# Reading an antibody interface with a Bacteroidales protein

The target is a BDI-0842-like domain-containing protein from Bacteroidales, and the sequence used here may cover just one domain of it. The binding site spreads over helices, strands and loops, with an acidic patch alongside exposed hydrophobic side chains.

Target sequence: MKKILFLMTIIIAFSCGGGKTEVIGADKYIDTITGFSCEKAAVTDNGFLVIAIDADSDSGYDMLASQFLEEAKKEGVSGLKGVLIVDIKNAKFEQGAVVGKRIGKAYK

The binder is an antibody Fv, made of a heavy-chain and a light-chain variable domain.

Starting design: VH: QVQLVQSGAEVKKPGSSVKVSCKASGYTFRRSSDHWVRQAPGQGLEWIGVIVPNNGFTAYNQKFKGRATITADKSTSTAYMELSSLRSEDTAVYYCARLERSSDDYGEITVVWGQGTLVTVSS VL: QIQLTQSPSSLSASVGDRVTITCSASSSVGYKYWYQQKPGKAPKAWIYKRTNLFSGVPSRFSGSGSGTDYTLTISSLQPEDFATYYCQQNGFNFVTFGGGTKVEIK

Predicted structure:
């Protein structure tokens, strides 16, 4: 059942579509939050900061996504379209994309 | 497993500075953060700040911003915490603690504490 | 910054009692930890990510809770469990400790 749910996971932030969005300052920010407030993070080709947490729930993380978006801006990250939250247990980080169930979102 | 060994106890005068060292014995890993925590006599734990050696990021408890400086020397596997403008209220045991992740995968976390360094501030 | 209210500040209990210590946070952001500290010693890591026991921690200890409220429970208190327990919670890139709970033998 878990594997079936994982395979049916909402695809988030893949690089299909118009050209890349230019995000500046994310690499340093990602290094600072990893191990504190998330397990892993990456910027997708289409301009989302995807943050993977060890989640307790399949939903209800929109406020967390908003908090990360505001903190990233405060720390000098620019060009983000938004922040997406995924569960590390169900996410796979690919080059330029993240495959996993979106459990929270915040848009620019 | 890494062990953290701190510098010895110090007696300081008010108005001076102290610099406590914390050396990792063994090899250090990329995914770590070095925290500094103090405990005044009979009191609880108080976080001072952190350094992430990989990228040099530091963050401080607002109470200590302007007085505390945390640094790391990767070549010697040593972290440092310097506290300036000392007062008697700064008398405490100062701990370093390292949080490590064993791999890129989530899961097991290792937290190791140093033995503590007593800093006494008195005339 | 996250504010942590830990309760009770102290308790007295007998060997064999069930003990529960509570931590209440102003925000649910970040990971949640527990530490055990005995007098004159450095703290020991006890529970990570709210529910996971560190290696060597006896199975009579458990962590639970959700959102902003989380607990440490000792199902049957043993003589070696008399210590001060601290909760800790990470923010985005900062750390807050609870005030501690001293567990004493009755």
């Amino acid at each position: 059942m878990k594997k079936i749910l994982f395979l049916m996971t909402i695809i988030i932030a893949f690089s299909c579509g118009g050209g890349k969005t230019e995000v500046i300052g994310a690499d340093k920010y990602i290094d600072t939050i990893t191990g504190f407030s998330c397990e892993k993070a990456a910027v997708t080709d289409n301009g989302f900061l995807v943050i993977a947490i060890d989640a307790d729930s399949d939903s209800g993380y929109d406020m967390l996504a908003s908090q990360f978006l505001e903190e990233a801006k405060k720390e000098g990250v620019s060009g983000l379209k938004g922040v997406l939250i995924v569960d590390i247990k169900n996410a796979k980080f690919e080059q330029g994309a993240v495959v996993g169930k979106r459990i929270g979102k915040a848009y620019k | 497993q890494v062990q953290l060994v701190q510098s010895g106890a110090e007696v300081k005068k008010p108005g001076s500075s102290v610099k406590v060292s914390c050396k990792a014995s063994g090899y250090t890993f990329r995914r770590s953060s070095d925290h500094w925590v103090r405990q005044a006599p009979g009191q609880g734990l108080e976080w001072i700040g952190v350094i992430v050696p990989n990228n040099g990021f530091t963050a401080y408890n607002q109470k200590f911003k302007g007085r505390a400086t945390i640094t790391a020397d990767k070549s010697t596997s040593t972290a440092y915490m310097e506290l300036s403008s000392l007062r008697s209220e700064d008398t405490a045991v100062y701990y370093c603690a390292r949080l490590e992740r064993s791999s890129d995968d989530y899961g097991e976390i290792t937290v190791v504490w140093g033995q503590g360094t007593l800093v006494t501030v008195s005339s | 910054q996250i504010q942590l209210t830990q309760s009770p500040s102290s308790l007295s209990a007998s060997v064999g009692d069930r003990v529960t210590i509570t931590c209440s946070a102003s925000s649910s952001v970040g990971y949640k930890y527990w530490y055990q500290q005995k007098p004159g010693k450095a703290p020991k890591a006890w529970i990570y990510k709210r529910t996971n026991l560190f290696s060597g921690v006896p199975s009579r200890f458990s962590g639970s809770g959700s959102g902003t409220d989380y607990t440490l429970t000792i199902s049957s208190l043993q003589p070696e469990d008399f210590a001060t327990y601290y909760c800790q919670q990470n923010g985005f890139n900062f750390v807050t400790f609870g005030g501690g709970t001293k567990v004493e033998i009755k």

Numbering runs sequentially along each chain and follows no antibody numbering scheme. All structures and outcomes here are computed predictions, and none has been confirmed by experiment.

In the starting model, light-chain Y31, K49 and R50 and heavy-chain R101 and Y106 face the acidic patch of target E39, D54 and D56. Heavy-chain V50 and V52 and light-chain N90 gather around target F36, while light-chain F92 rests against a helix. Each variant is made from the best design so far and compared with it.

## CDR-H3 and CDR-L2 around target E39

Heavy-chain Y106G removes an aromatic ring that lies against target E39, I88 and K89. Swap in the glycine and the binder is predicted to bind about as well as the starting design, which stays in place. G106 only grazes target E39 and I88, and light-chain V29 loses touch with target L64. The ring appears to add little in this setting, a reminder that a side chain can make contacts without contributing much.

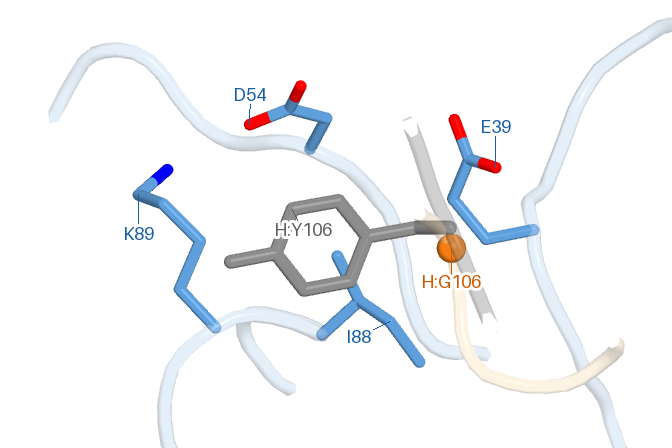
Heavy-chain Y106G is shown with the old side chain in gray, the new residue in orange, and target E39, D54, I88 and K89 in blue. The close-ups each come from a single predicted structure, whose polar contacts are dashed; the discussion ignores those that don't recur across predictions.

Light-chain K49R replaces a lysine that forms salt bridges with target E39 and D54. The predicted effect on binding is favorable, and the mutation is carried forward. R49 keeps the bridge to E39 and now simply lies against D54. Elsewhere, heavy-chain S33 gains a hydrogen bond to the backbone of target G35, and heavy-chain D105 meets target K40 in a salt bridge. Arginine spreads its charge over a broad, flat group, which may seat the Fv in a way that helps the heavy chain too.

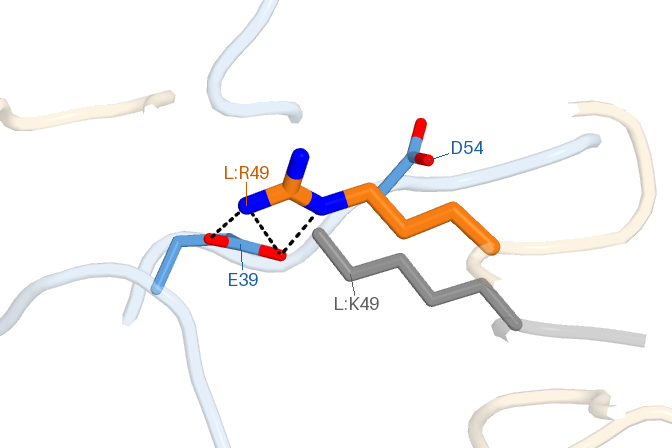
Light-chain K49R is shown beside target E39 and D54.

## CDR-H3 beside target E39 and K40

Heavy-chain Y106E puts an acid in place of the tyrosine, which now touches target E39, D54, I88 and K89 and hydrogen-bonds to D54. The outcome for predicted binding is a steep decline, so the tyrosine stays. E106 finds no lasting partner, heavy-chain S33 loses its bond to target G35, and heavy-chain D105 fits less closely against target K40. Since glycine is tolerated in the starting design, the likelier problem is the negative charge brought near target E39 and D54, more than the missing ring.

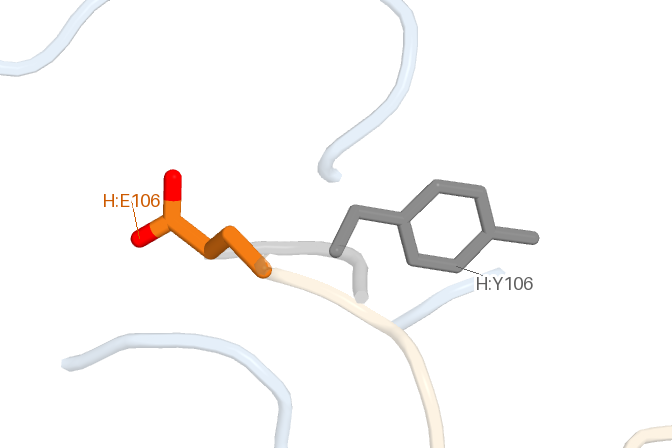
Heavy-chain Y106E is shown with the earlier binder overlaid on the new pose and no target residue near enough to draw.

Heavy-chain R101W exchanges an arginine salt-bridged to target E39 for a large, neutral ring system. With tryptophan swapped in, the design ends up a weaker predicted binder and is set aside. W101 lies against target T34 and G35, and the bridge is gone. Among other shifts, heavy-chain R31 gains a salt bridge to target D31, while heavy-chain S33 loses its bond to target G35. The new contacts probably cannot repay the loss of a charge partner for E39.

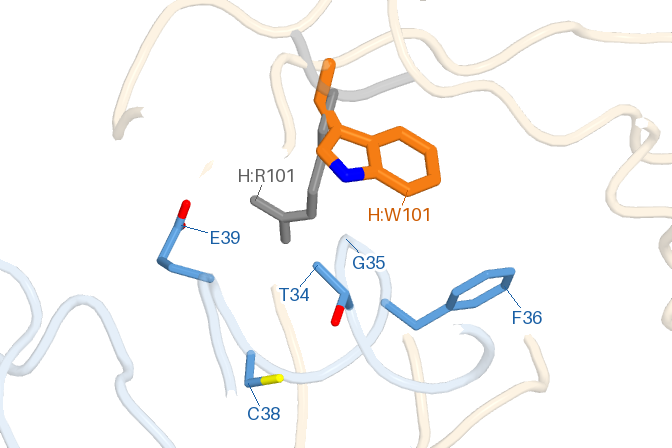
Heavy-chain R101W is shown with target T34, G35, F36, C38 and E39.

Heavy-chain D105Y alters the aspartate that nestles against target K40 and pairs with its charge. The modelled effect is unfavorable, and the aspartate is retained. Y105 still touches K40 but cannot form a salt bridge, which suggests that contact alone is not enough at this lysine.

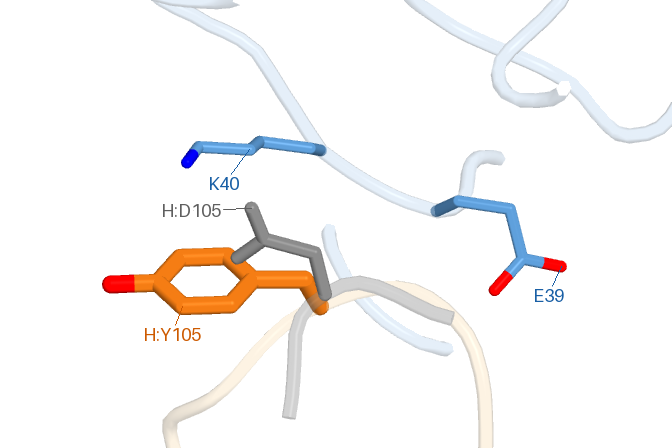
Heavy-chain D105Y is shown next to target E39 and K40.

## CDR-L2 at target D56

Light-chain R50G strips away an arginine that lies along target D56 and forms a salt bridge with it. The result is a large drop in predicted binding, and the variant is discarded. G50 has no stable contact with the target. New interactions appear, including a backbone hydrogen bond from light-chain G91 to target S37, while others vanish, including that of light-chain V29 with target L64. Losing the charge pair is a likely cause, although glycine also removes bulk and loosens the backbone.

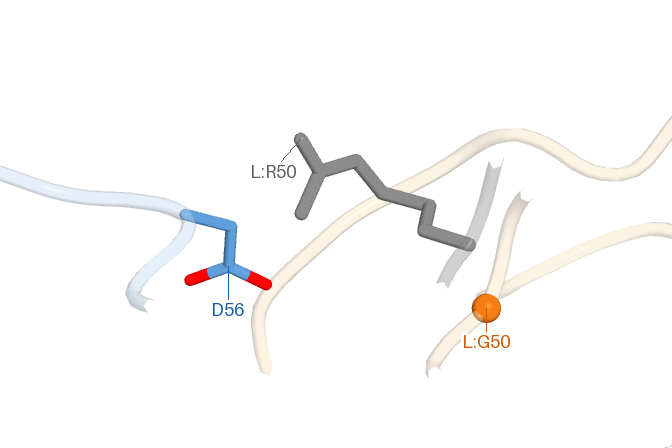
Light-chain R50G is shown opposite target D56.

Light-chain R50Y replaces the same partner of target D56 with a bulky, uncharged side chain. Put tyrosine here and the binder is predicted to be far weaker, so R50 remains. Y50 only brushes D56. Bulk alone apparently cannot stand in for arginine, which points toward its charge and reach.

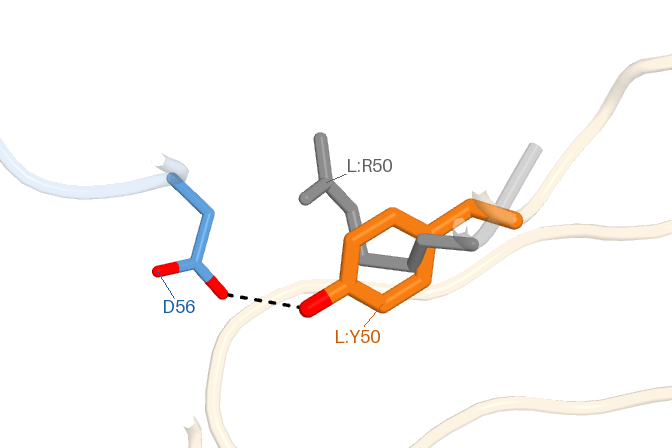
Light-chain R50Y is shown with target D56.

## CDR-L3 and the acidic patch

Light-chain N90E changes an asparagine that hydrogen-bonds to the backbone of target F36. The computed effect is favorable, and N90E joins K49R in the best design so far. E90 rests against F36 without that hydrogen bond. The longer side chain may fit this spot better, but the contacts do not clearly explain the gain.

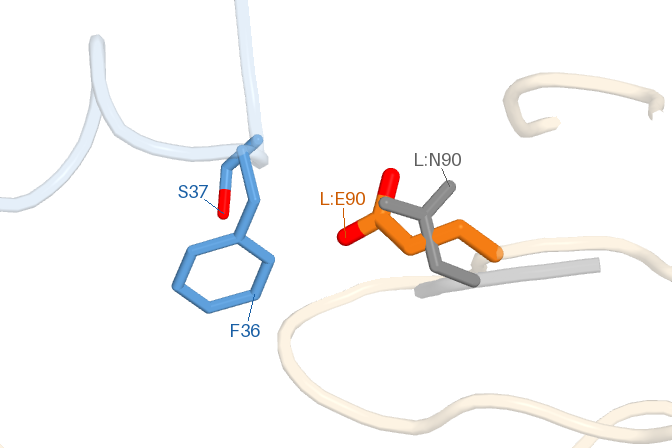
Light-chain N90E is shown beside target F36 and S37.

Heavy-chain Y106D places a short acid where tyrosine contacts target E39, I88 and K89 and hydrogen-bonds to D54. Predicted binding declines sharply, and the mutation is dropped. The variant cannot be placed reliably on the target, so its contacts cannot be interpreted. Repulsion from the acidic patch would account for both aspartate and glutamate faring badly where glycine makes little difference.

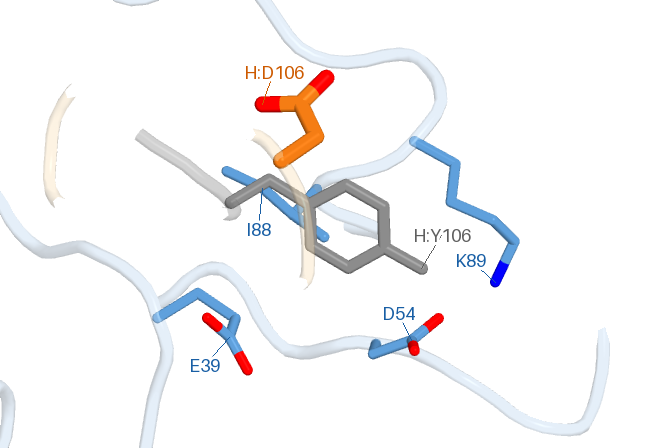
Heavy-chain Y106D is shown with target E39, D54, I88 and K89.

Light-chain R49Y removes the arginine that bridges to target E39 and touches D54. Swap in tyrosine and the expected result is a weaker binder, so arginine is kept. Y49 reaches both acids and hydrogen-bonds to E39. A neutral hydrogen bond seems to be a poorer match for this concentration of negative charge than a salt bridge.

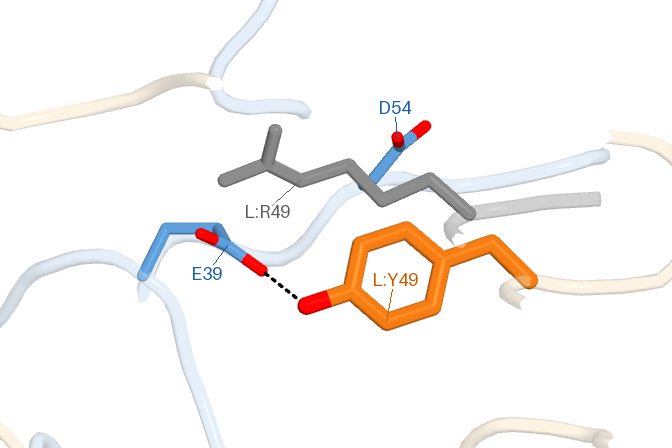
Light-chain R49Y is shown facing target E39 and D54.

Light-chain F92Y adds a hydroxyl to the ring that sits against target L64, Q67, F68 and E71. It has essentially no predicted effect and is not adopted. Y92 touches target S37, Q67 and F68. Meanwhile, heavy-chain L99 gains contact with target F36, and heavy-chain R30 loses a salt bridge to target D31. Either ring seems able to cover this helix, with gains and losses roughly cancelling.

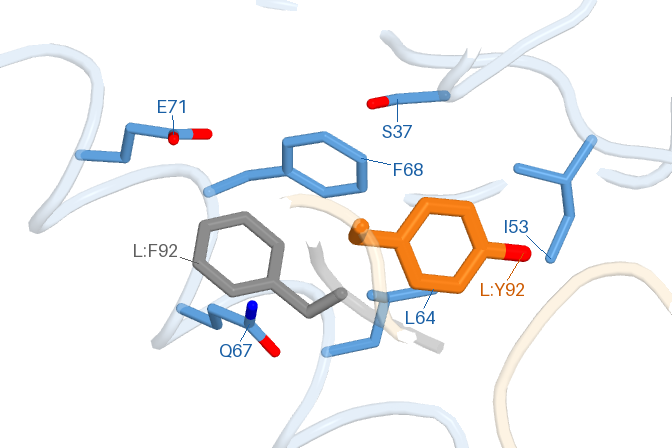
Light-chain F92Y is shown among target S37, I53, L64, Q67, F68 and E71.

## The light-chain loops and CDR-H3

Light-chain S28R puts a long, positive side chain in place of a serine that hardly reaches target D56. The outcome for predicted binding is little change, and serine stays. R28 forms a salt bridge with D56 and both touches and hydrogen-bonds to target Y61. Other contacts shift in both directions, with heavy-chain F57 leaving target F36 and light-chain V29 leaving target L64. Those losses may offset the gains, or D56 may already be well served by light-chain R50.

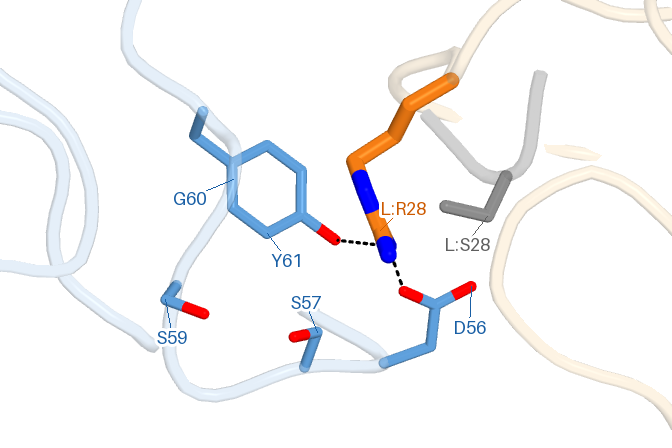
Light-chain S28R is shown with target D56, S57, S59, G60 and Y61.

Heavy-chain D105E lengthens the acid that fits against target K40 and forms a salt bridge with it. With glutamate in place, the binder comes out weaker in the prediction, so D105 is kept. E105 preserves the bridge but loses the close fit, and heavy-chain R30 loses its bridge to target D31. Taken with the tyrosine variant, this suggests that the position needs both negative charge and a short reach.

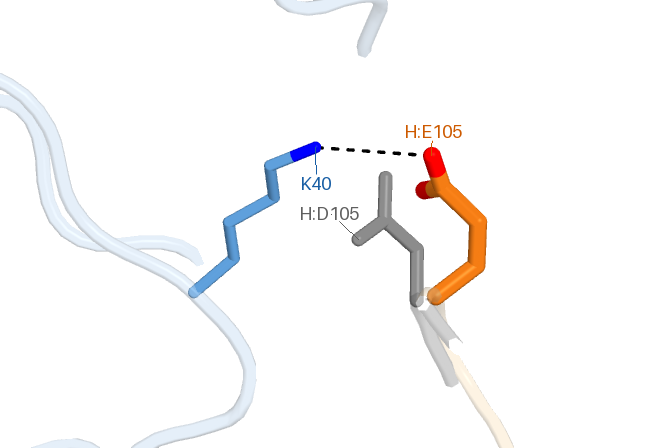
Heavy-chain D105E is shown next to target K40.

Light-chain R50Q substitutes a neutral, polar side chain for the arginine salt-bridged to target D56. The predicted effect is strongly unfavorable, and arginine again stays. Q50 touches D56 without pairing charges. Heavy-chain N54 and N55 gain hydrogen bonds to target D31 and light-chain R49 bridges to target D54, while some contacts with target T32, E39 and L64 are lost. Glycine, tyrosine and glutamine differ widely in shape, so their shared lack of positive charge is the simplest explanation.

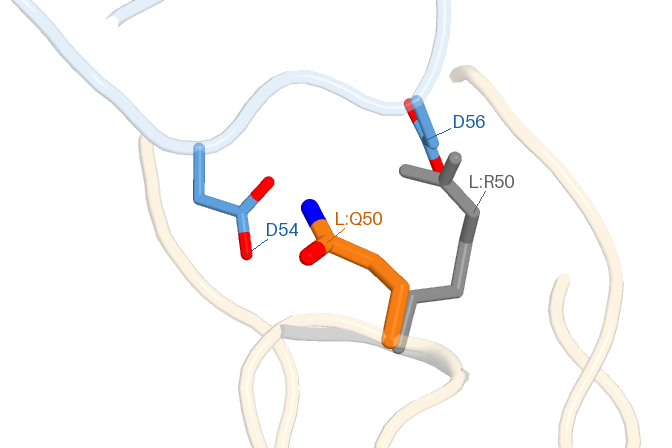
Light-chain R50Q is shown near target D54 and D56, with the earlier binder overlaid on the new pose.

Light-chain F94S trades a phenylalanine that has no persistent target contact for a small, polar residue. The outcome for predicted binding is an improvement, and the mutation is kept. S94 does not engage the target either. However, heavy-chain S33 gains a backbone-to-backbone hydrogen bond with target G35, while heavy-chain S33, V52 and F57 lose contact with target F36. The effect appears indirect, perhaps because removing the ring lets neighboring loops settle differently.

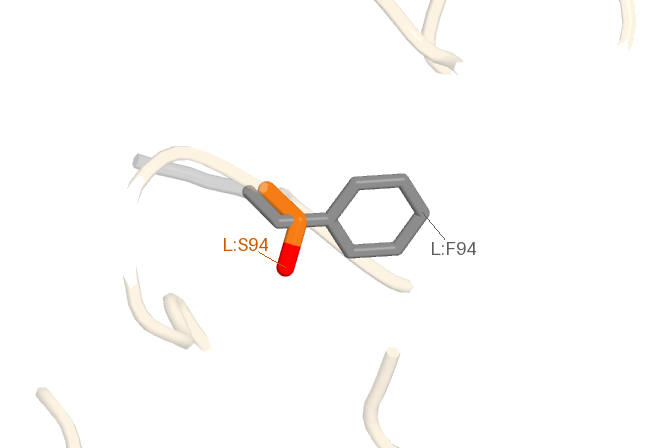
Light-chain F94S is shown with no target residue near enough to draw.

## The whole interface

The best design overall carries light-chain K49R+N90E+F94S. It is predicted to bind far better than the starting design, and its interface is modelled with confidence.

Final design: VH: QVQLVQSGAEVKKPGSSVKVSCKASGYTFRRSSDHWVRQAPGQGLEWIGVIVPNNGFTAYNQKFKGRATITADKSTSTAYMELSSLRSEDTAVYYCARLERSSDDYGEITVVWGQGTLVTVSS VL: QIQLTQSPSSLSASVGDRVTITCSASSSVGYKYWYQQKPGKAPKAWIYRRTNLFSGVPSRFSGSGSGTDYTLTISSLQPEDFATYYCQQEGFNSVTFGGGTKVEIK

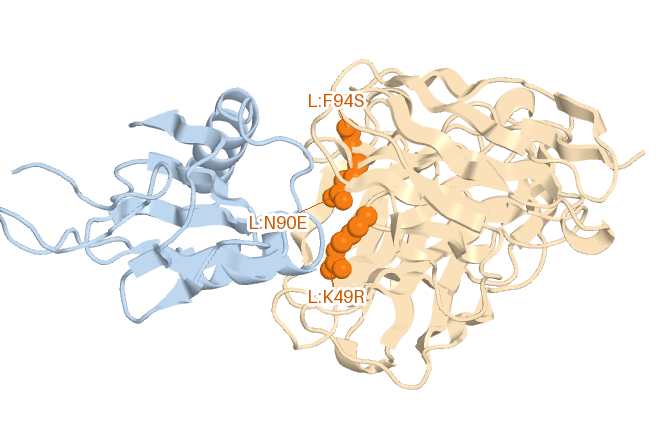
The final complex is shown with the target in pale blue, the binder in pale orange, and the side chains of light-chain K49R+N90E+F94S as orange spheres.

The predictions favor, above all, positive charge facing the target's acidic patch. That means arginine at light-chain 50 for target D56, and arginines at light-chain 49 and heavy-chain 101 for target E39. Next door, target K40 is best matched by a short acid, heavy-chain D105.

In CDR-L3, they favor glutamate over asparagine at light-chain 90, beside target F36, and serine over phenylalanine at light-chain 94, away from direct contact. Light-chain 92 accepts either phenylalanine or tyrosine against the helix bearing target Q67 and F68.

The changes to avoid are neutral replacements for those arginines, especially light-chain R50, an acid at heavy-chain 106, and a longer or uncharged side chain at heavy-chain 105. Extra contacts, such as those from arginine at light-chain 28, need not improve predicted binding, so the existing charge pairs deserve protection first.